Biochemist: The target is the transcriptional coactivator p15 (PC4) C-terminal domain-containing protein from Eubacteriales.

Target sequence: MADFKNKAAKMGGQSFVVDIKCKQNHTWQGNVTWVEQKKTLPFRSALELLKLMDSAMEAMAPEEEKPEDWQ

Starting antibody Fv, numbered sequentially along each chain: VH: QVQLLESGGGLVQPGGSLRLSCAASGFTISTKEISWVRQAPGKGLEWVSGIEGRLGLTYYADSVKGRFTISRDNSKNTLYLQMNSLRAEDTAVYYCARLLPYFSIDKTRPYWGQGTLVTVSS VL: QSVLTQPPSASGTPGQRVTISCSGSSSNIGSYDVSWYQQLPGTAPKLLIYKDDERPSGVPDRFSGSKSGTSASLAISGLQSEDEADYYCSAIDYSTDTHVFGGGTKLTVL

In silico complex, binder last:
């Protein structure tokens, strides 16, 4: 696959679909899908939803160098 | 390149205190979740505490709640673990680590320091 | 006692296939990605598998991961003497908002 998308260039935004399935004890619960990576995770509170989305932004943040696994 | 370097371990009596440090380089410490993970001699890995990057929320294993405090100094790019009321079962090598987040991508990698030994004995 | 359960030991002979199990619950393995680490004596853990079954660049393809329900498995085919090490599974656990590790498996190559 071509390395056509510089990860730094994609740091401007990521897309999420939030499916709020129920409110238990007046909390948001449901699933969040990270559109670009096609991955869905559950959340059980609004704070957890923010943590999940922030973890995707952390994963996309540029780093100075990649590690050398196994070398 | 990302590096994590722990220091501050040593010998301490039960009930005593130590502060561990983890100097980070190759990234800004406030942008990534960083954890302390310990390993008692001959035993497995146990996650101890963590601090979220941008949110700054702190988390603790039940075994250390109320005794340990995680913090960071962004001007020094350094993570700390203040350990109070130490017990013999806290004896371990303590690693500073960037563990895998909730969401990972193909190039997401964990990073571990070399560890620092804490011995709690009379 | 660890949240994730692994056999304390495993063994095989060179060339054989060995599997290491990791049993968890719906709050961890059932909901979030599993990772596997190799730890050689005196060193920090090293990533072998992430996102349940993916290898980081440079990890030999004889290492493979899988997950079914709340259980995960690491398989090592073509076993080599340098594979002798401790192996840990790991995941995030939403009931405690922490990372959890298995108790570790000591692999012996006979």
């Amino acid at each position: 696959m071509a390395d056509f998308k510089n990860k730094a260039a994609k740091m401007g935004g990521q897309s999420f679909v939030v499916d709020i399935k129920c409110k238990q004890n007046h909390t948001w619960q449901g699933n969040v899908t990270w559109v670009e990576q096609k991955k869905t995770l559950p959340f059980r509170s609004a704070l957890e939803l923010l943590k999940l989305m922030d973890s995707a932004m952390e994963a996309m943040a540029p780093e100075e160098e990649k590690p050398e696994d196994w070398q | 390149q990302v590096q994590l370097l722990e220091s501050g371990g040593g010998l301490v009596q039960p009930g005593g205190s130590l502060r561990l440090s983890c100097a980070a380089s190759g990234f800004t410490i406030s942008t990534k979740e960083i954890s302390w993970v310990r390993q008692a001699p001959g035993k497995g890995l146990e996650w101890v505490s963590g601090i979220e990057g941008r949110l700054g929320l702190t988390y603790y294993a039940d075994s250390v709640k109320g005794r340990f405090t995680i913090s960071r100094d962004n001007s020094k790019n350094t993570l700390y673990l203040q350990m109070n009321s130490l017990r013999a079962e806290d004896t371990a090598v303590y690693y500073c680590a960037r563990l895998l987040p909730y969401f990972s991508i193909d190039k997401t990698r964990p990073y571990w320091g070399q560890g620092t030994l804490v011995t709690v004995s009379s | 006692q660890s949240v994730l359960t692994q056999p304390p030991s495993a063994s095989g002979t060179p060339g054989q296939r060995v599997t290491i199990s990791c049993s968890g619950s719906s709050s961890n393995i059932g909901s979030y990605d599993v990772s596997w680490y190799q730890q050689l004596p005196g060193t920090a853990p090293k990533l072998l598998i992430y996102k349940d079954d993916e290898r980081p660049s440079g990890v030999p393809d004889r290492f493979s991961g899988s997950k079914s329900g709340t259980s995960a498995s690491l398989a090592i085919s073509g076993l080599q003497s340098e594979d002798e090490a401790d192996y840990y599974c790991s995941a995030i656990d939403y009931s405690t908002d922490t990372h959890v590790f298995g108790g570790g498996t000591k692999l012996t190559v006979l």

Every structure and binding outcome here comes from computation, not measurement.

In trial 1, does the variant with heavy-chain R98L and R109N and light-chain Y32Q lose affinity?

Structural biologist: Yes, it is predicted to. The two CDR-H3 arginines form salt bridges with target E63 and D69, while Y32 in CDR-L1 hydrogen-bonds to target E48 and rests on L41. The variant has no reliable pose, so its contacts are unknown, but removing two positive charges facing an acidic tail is a plausible cost.

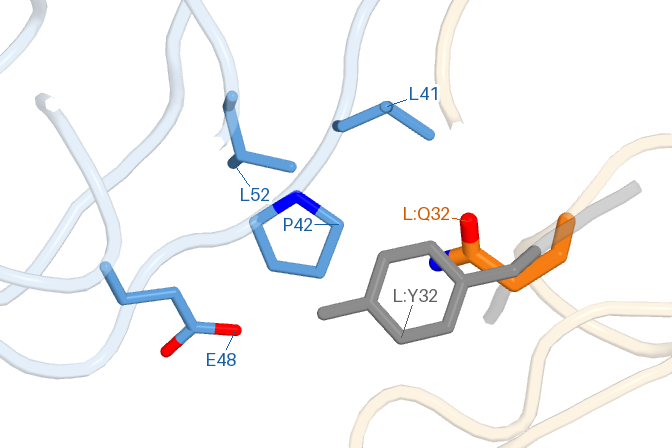
Light-chain Y32Q near target L41, E48 and L52, with the old side chain gray, the new one orange and target residues blue. Throughout, dashed lines are the polar contacts of just the one model drawn; the description keeps to bonds found in a majority of the models.

Biochemist: Do heavy-chain Y102I and F103M with light-chain E54K improve binding in trial 2?

Structural biologist: No, predicted binding stays about the same, and the working design stands. In CDR-H3, I102 gives up the tyrosine's hydrogen bond to target K51 but still touches L52. M103 takes the phenylalanine's place against target W34, L41, L52 and A56, suggesting that this hydrophobic patch needs no aromatic ring. Light-chain 54 makes no steady contact either way.

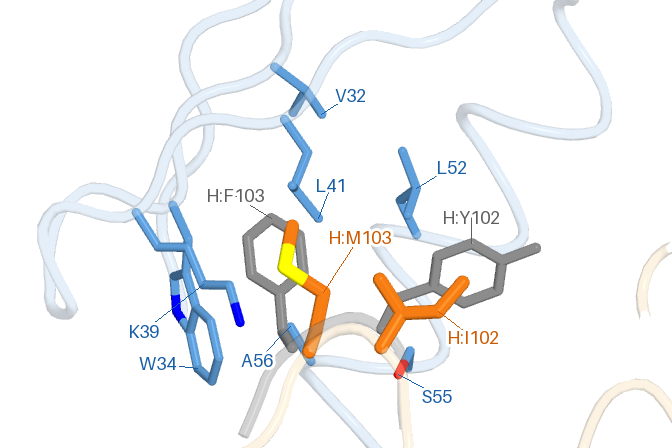
Heavy-chain F103M and Y102I with target W34, L41, L52 and S55.

Biochemist: Do heavy-chain G53A, F103M and S104A reduce affinity in trial 3?

Structural biologist: No, predicted affinity rises, and this becomes the working design. The added methyl of A53 in CDR-H2 meets target E58, which glycine only grazes. M103 again covers the hydrophobic patch, and A104 gains a backbone hydrogen bond to target K39. The three share the credit.

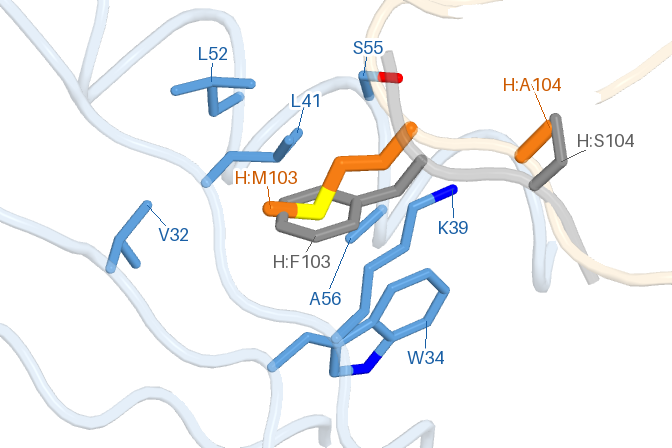
Heavy-chain F103M and S104A with target W34, K39, L41 and L52.

Biochemist: In trial 4, do heavy-chain P101Y and light-chain Y32V make the binder less effective?

Structural biologist: Yes, in the model, so both are dropped. P101 in CDR-H3 lies just off target S55 and E58, where a tyrosine may not fit. Valine cannot make Y32's hydrogen bond to target E48. With no dependable pose, both explanations are tentative.

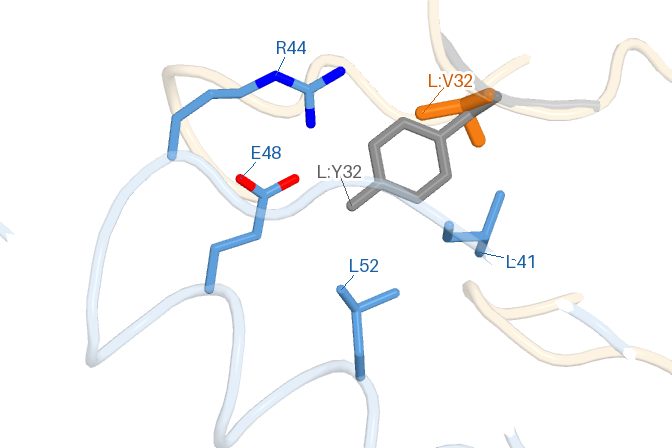
Light-chain Y32V, laid onto the earlier design's pose, near target L41, E48 and L52.

Biochemist: Does the trial 5 variant, heavy-chain G26Q with light-chain D97T, lose affinity?

Structural biologist: Yes, a loss is predicted, and neither is kept. G26 in CDR-H1 pairs backbone to backbone with target E64, whereas glutamine hardly reaches it. T97 in CDR-L3 still contacts target K51 but cannot form the aspartate's salt bridge. Either loss could matter.

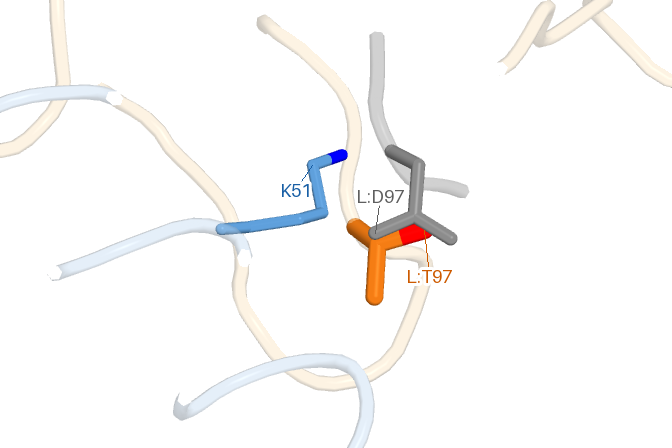
Light-chain D97T beside target K51.

Biochemist: Trial 6 is heavy-chain E33S and P110A. Is binding better?

Structural biologist: Yes, computed binding goes up, and both join the working design. E33 in CDR-H1 puts a negative charge beside target E58. Serine removes it, keeps the backbone hydrogen bond and adds one from its hydroxyl. Relieved repulsion is the likely reason, although A110, with no steady target contact, could act through the shape of CDR-H3.

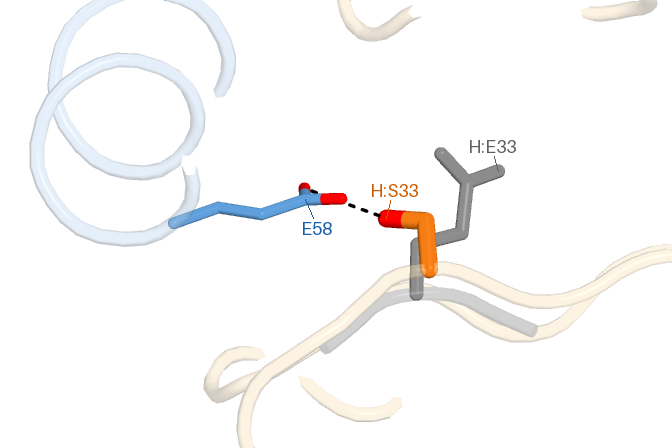
Heavy-chain E33S beside target E58.

Biochemist: Do heavy-chain K32F and Y102I lower affinity in trial 7?

Structural biologist: No, modelled affinity increases, and both are carried forward. K32 in CDR-H1 forms a salt bridge with target E63 and hydrogen-bonds to the backbone of E58 and A61. Phenylalanine instead lies against all three. The smaller I102 touches only target L52, while neighboring P101 settles onto S55 and E58. Closer nonpolar packing may outweigh the lost polar bonds.

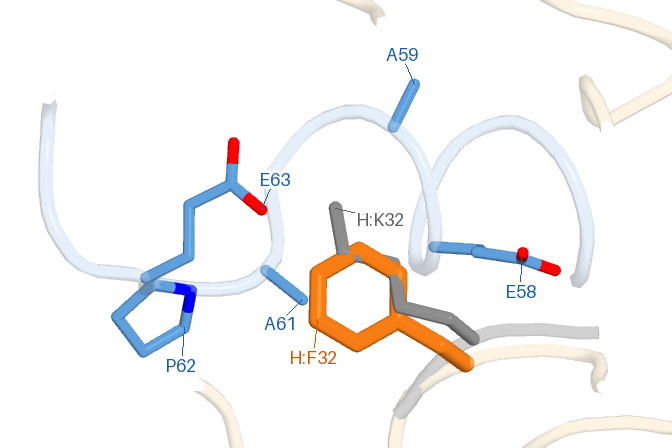
Heavy-chain K32F with target E58, A61 and E63.

Biochemist: In trial 8, do heavy-chain T31L and T58I with light-chain E54K leave the binder less effective?

Structural biologist: No, it is predicted to be more effective, and all three enter the working design. L31 in CDR-H1 packs against target A61, which threonine only brushes, and heavy-chain L55 gains a backbone hydrogen bond to target D54. I58 and K54 make no steady contact, though the lysine's charge may suit this acidic target. No single mutation can be credited.

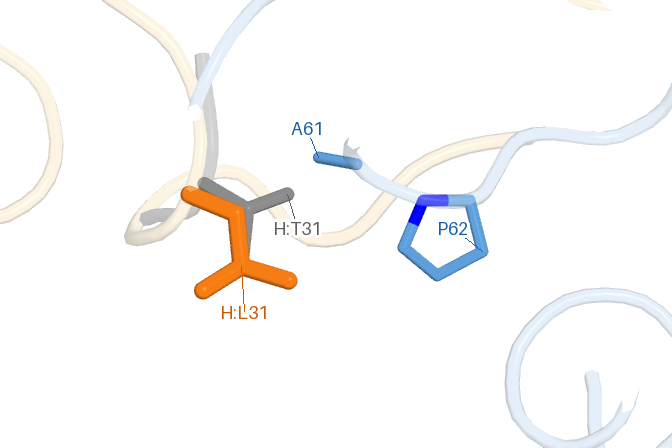
Heavy-chain T31L near target A61 and P62.

Biochemist: Does the variant with heavy-chain S33T and light-chain Y94G lose affinity in trial 9?

Structural biologist: Yes, by the prediction, so the working design stays. Threonine preserves both of serine's hydrogen bonds to target E58. Glycine, however, removes the CDR-L3 ring that lies against target R44, making Y94G the likelier cause.

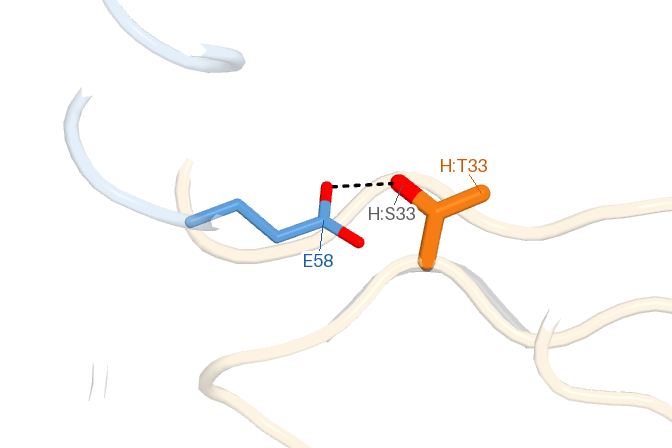
Heavy-chain S33T beside target E58.

Biochemist: Trial 10 combines heavy-chain G26S with light-chain S31Y and Y32W. Does it bind better?

Structural biologist: No, it is predicted to bind worse and is set aside. S26 adds a hydrogen bond to target E64, Y31 reaches target P42, and W32 covers target L41 and L52. But Y32's bond to target E48 disappears, as do heavy-chain Q1 and V2 contacts with the tail. Those losses may outweigh the new packing.

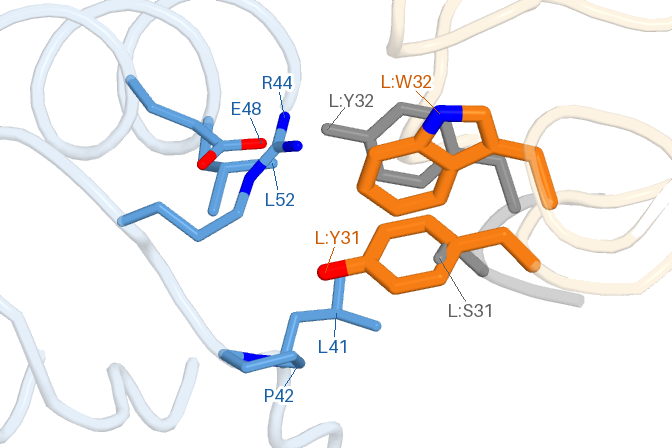
Light-chain Y32W and S31Y with target L41, P42, E48 and L52.

Biochemist: Do heavy-chain F32Y and I105L with light-chain S31W reduce affinity in trial 11?

Structural biologist: Yes, computed affinity falls, and none is kept. Heavy-chain Y32 adds hydrogen bonds to target A61, P62 and E63. L105 retains isoleucine's contacts with target W34, Q37 and A59, and W31 reaches target P42, R44 and E48. Only heavy-chain M103's contact with target K39 goes, so the contacts don't explain the drop.

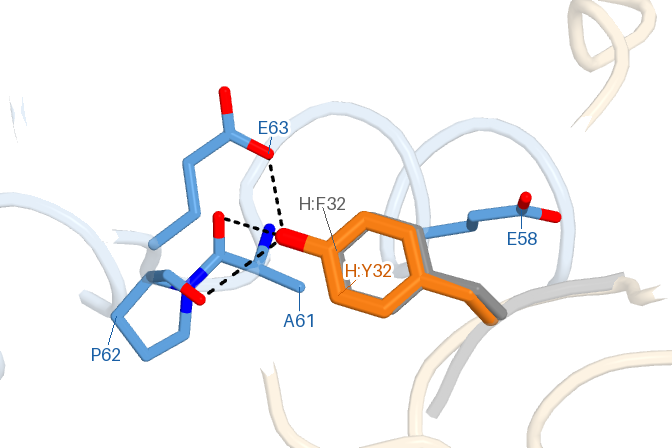
Heavy-chain F32Y with target E58, A61, P62 and E63.

Biochemist: In trial 12, do heavy-chain R54H and I105S make the binder less effective?

Structural biologist: Yes, it is expected to be, and both are discarded. H54 in CDR-H2 engages target D54 and M57, which arginine scarcely touches, but gives up a positive charge near acidic residues. Small, polar S105 loses isoleucine's packing on target W34, Q37 and A59, probably the larger cost.

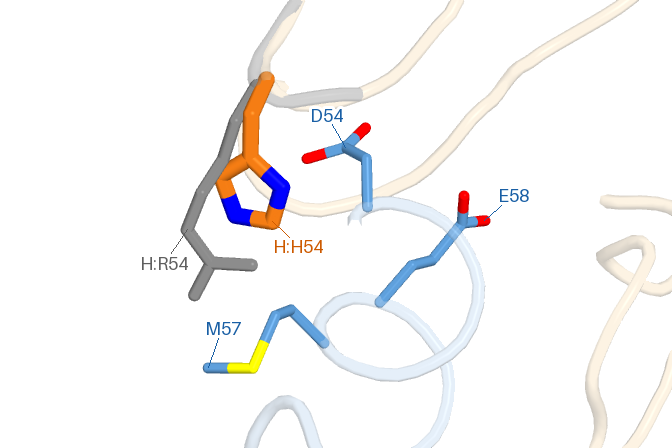
Heavy-chain R54H with target D54, M57 and E58.

Biochemist: Does the trial 13 variant, heavy-chain S33G with light-chain S57Y, lose affinity?

Structural biologist: No, predicted affinity holds, and the working design is unchanged. G33 keeps only the backbone hydrogen bond to target E58, and Y57 in CDR-L2, like serine, just skims target E68 and W70. This suggests that shedding the charge at heavy-chain 33 matters more than having a hydroxyl.

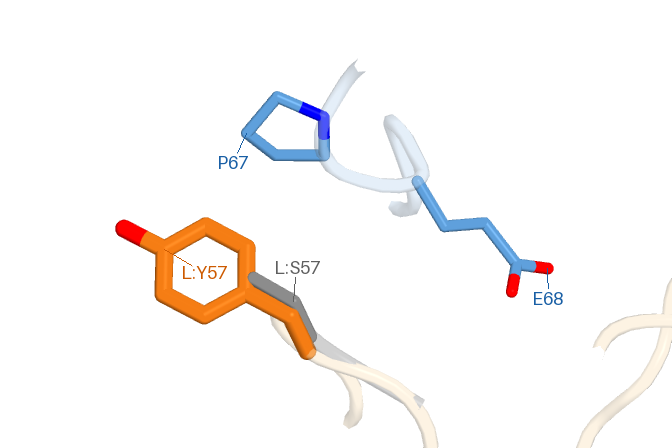
Light-chain S57Y near target P67 and E68.

Biochemist: Do heavy-chain F27W, R98Y and A104R improve binding in trial 14?

Structural biologist: No, predicted binding is far worse, and they are rejected. W27 in CDR-H1 reaches target E65 and P67, Y98 trades the salt bridge with target E63 for a hydrogen bond to E58, and R104 finds little to hold. The pose shifts, and heavy-chain Q1, V2 and G26 release target E63 and E64. Added bulk and the lost salt bridge may together dislodge the tail.

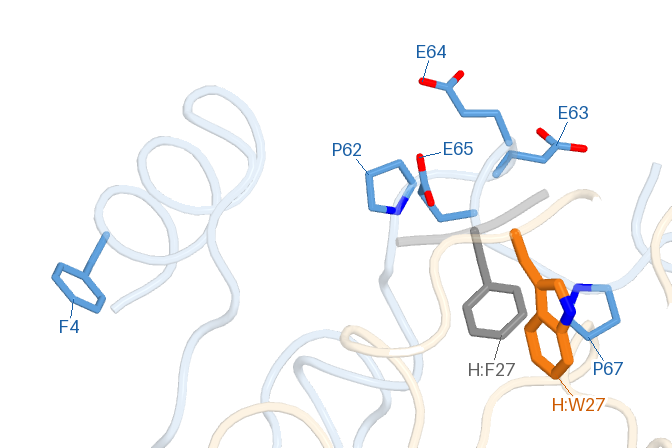
Heavy-chain F27W with target P62, E63, E65 and P67.

Biochemist: Do heavy-chain L31S, A53G and P101G reduce affinity in trial 15?

Structural biologist: No, modelled affinity is about steady, and the working design stays. The smaller residues loosen packing on target A61, E58 and S55, while heavy-chain I102 and A104 gain backbone hydrogen bonds to target S55 and K39. Those may compensate, so the original contacts look dispensable.

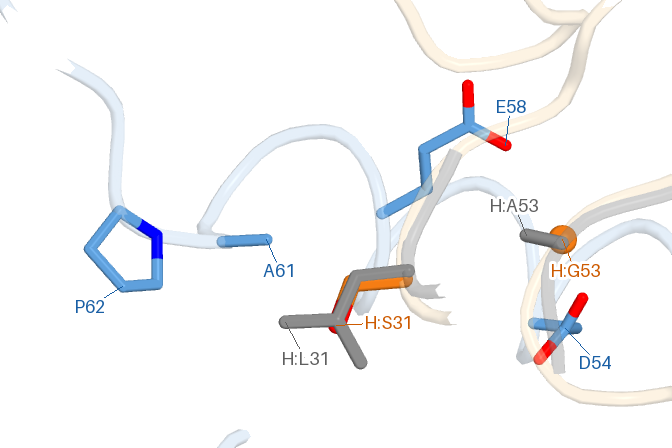
Heavy-chain L31S and A53G near target D54, E58 and A61.

Biochemist: Which design is best overall?

Structural biologist: The one from trial 8, carrying heavy-chain T31L, K32F, E33S, G53A, T58I, Y102I, F103M, S104A and P110A, plus light-chain E54K. It is predicted to bind far better than the start, with moderate confidence in the interface.

Its sequence: VH: QVQLLESGGGLVQPGGSLRLSCAASGFTISLFSISWVRQAPGKGLEWVSGIEARLGLIYYADSVKGRFTISRDNSKNTLYLQMNSLRAEDTAVYYCARLLPIMAIDKTRAYWGQGTLVTVSS VL: QSVLTQPPSASGTPGQRVTISCSGSSSNIGSYDVSWYQQLPGTAPKLLIYKDDKRPSGVPDRFSGSKSGTSASLAISGLQSEDEADYYCSAIDYSTDTHVFGGGTKLTVL

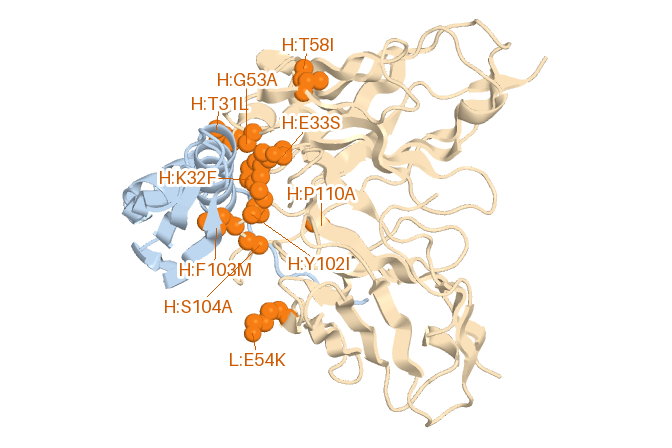
The final complex, with the target pale blue, the binder pale orange and side chains that differ from the start as orange spheres.

Biochemist: What does this target want from a binder?

Structural biologist: The predictions favor hydrophobic CDR-H3 side chains, such as heavy-chain I102, M103 and I105, on the patch around target W34, L41, L52 and A59. Along the target helix, they favor phenylalanine at heavy-chain 32 against E58 and A61, and a small uncharged residue at 33.

Around that core, they favor keeping heavy-chain R98 for target E63 and G26 for the E64 backbone, with light-chain D97 for target K51, Y32 for E48 and Y94 for R44. These are inferences from mutations tested in groups. They argue against a negative charge beside target E58, a small polar residue at heavy-chain 105, and bulky additions made at the expense of existing polar contacts.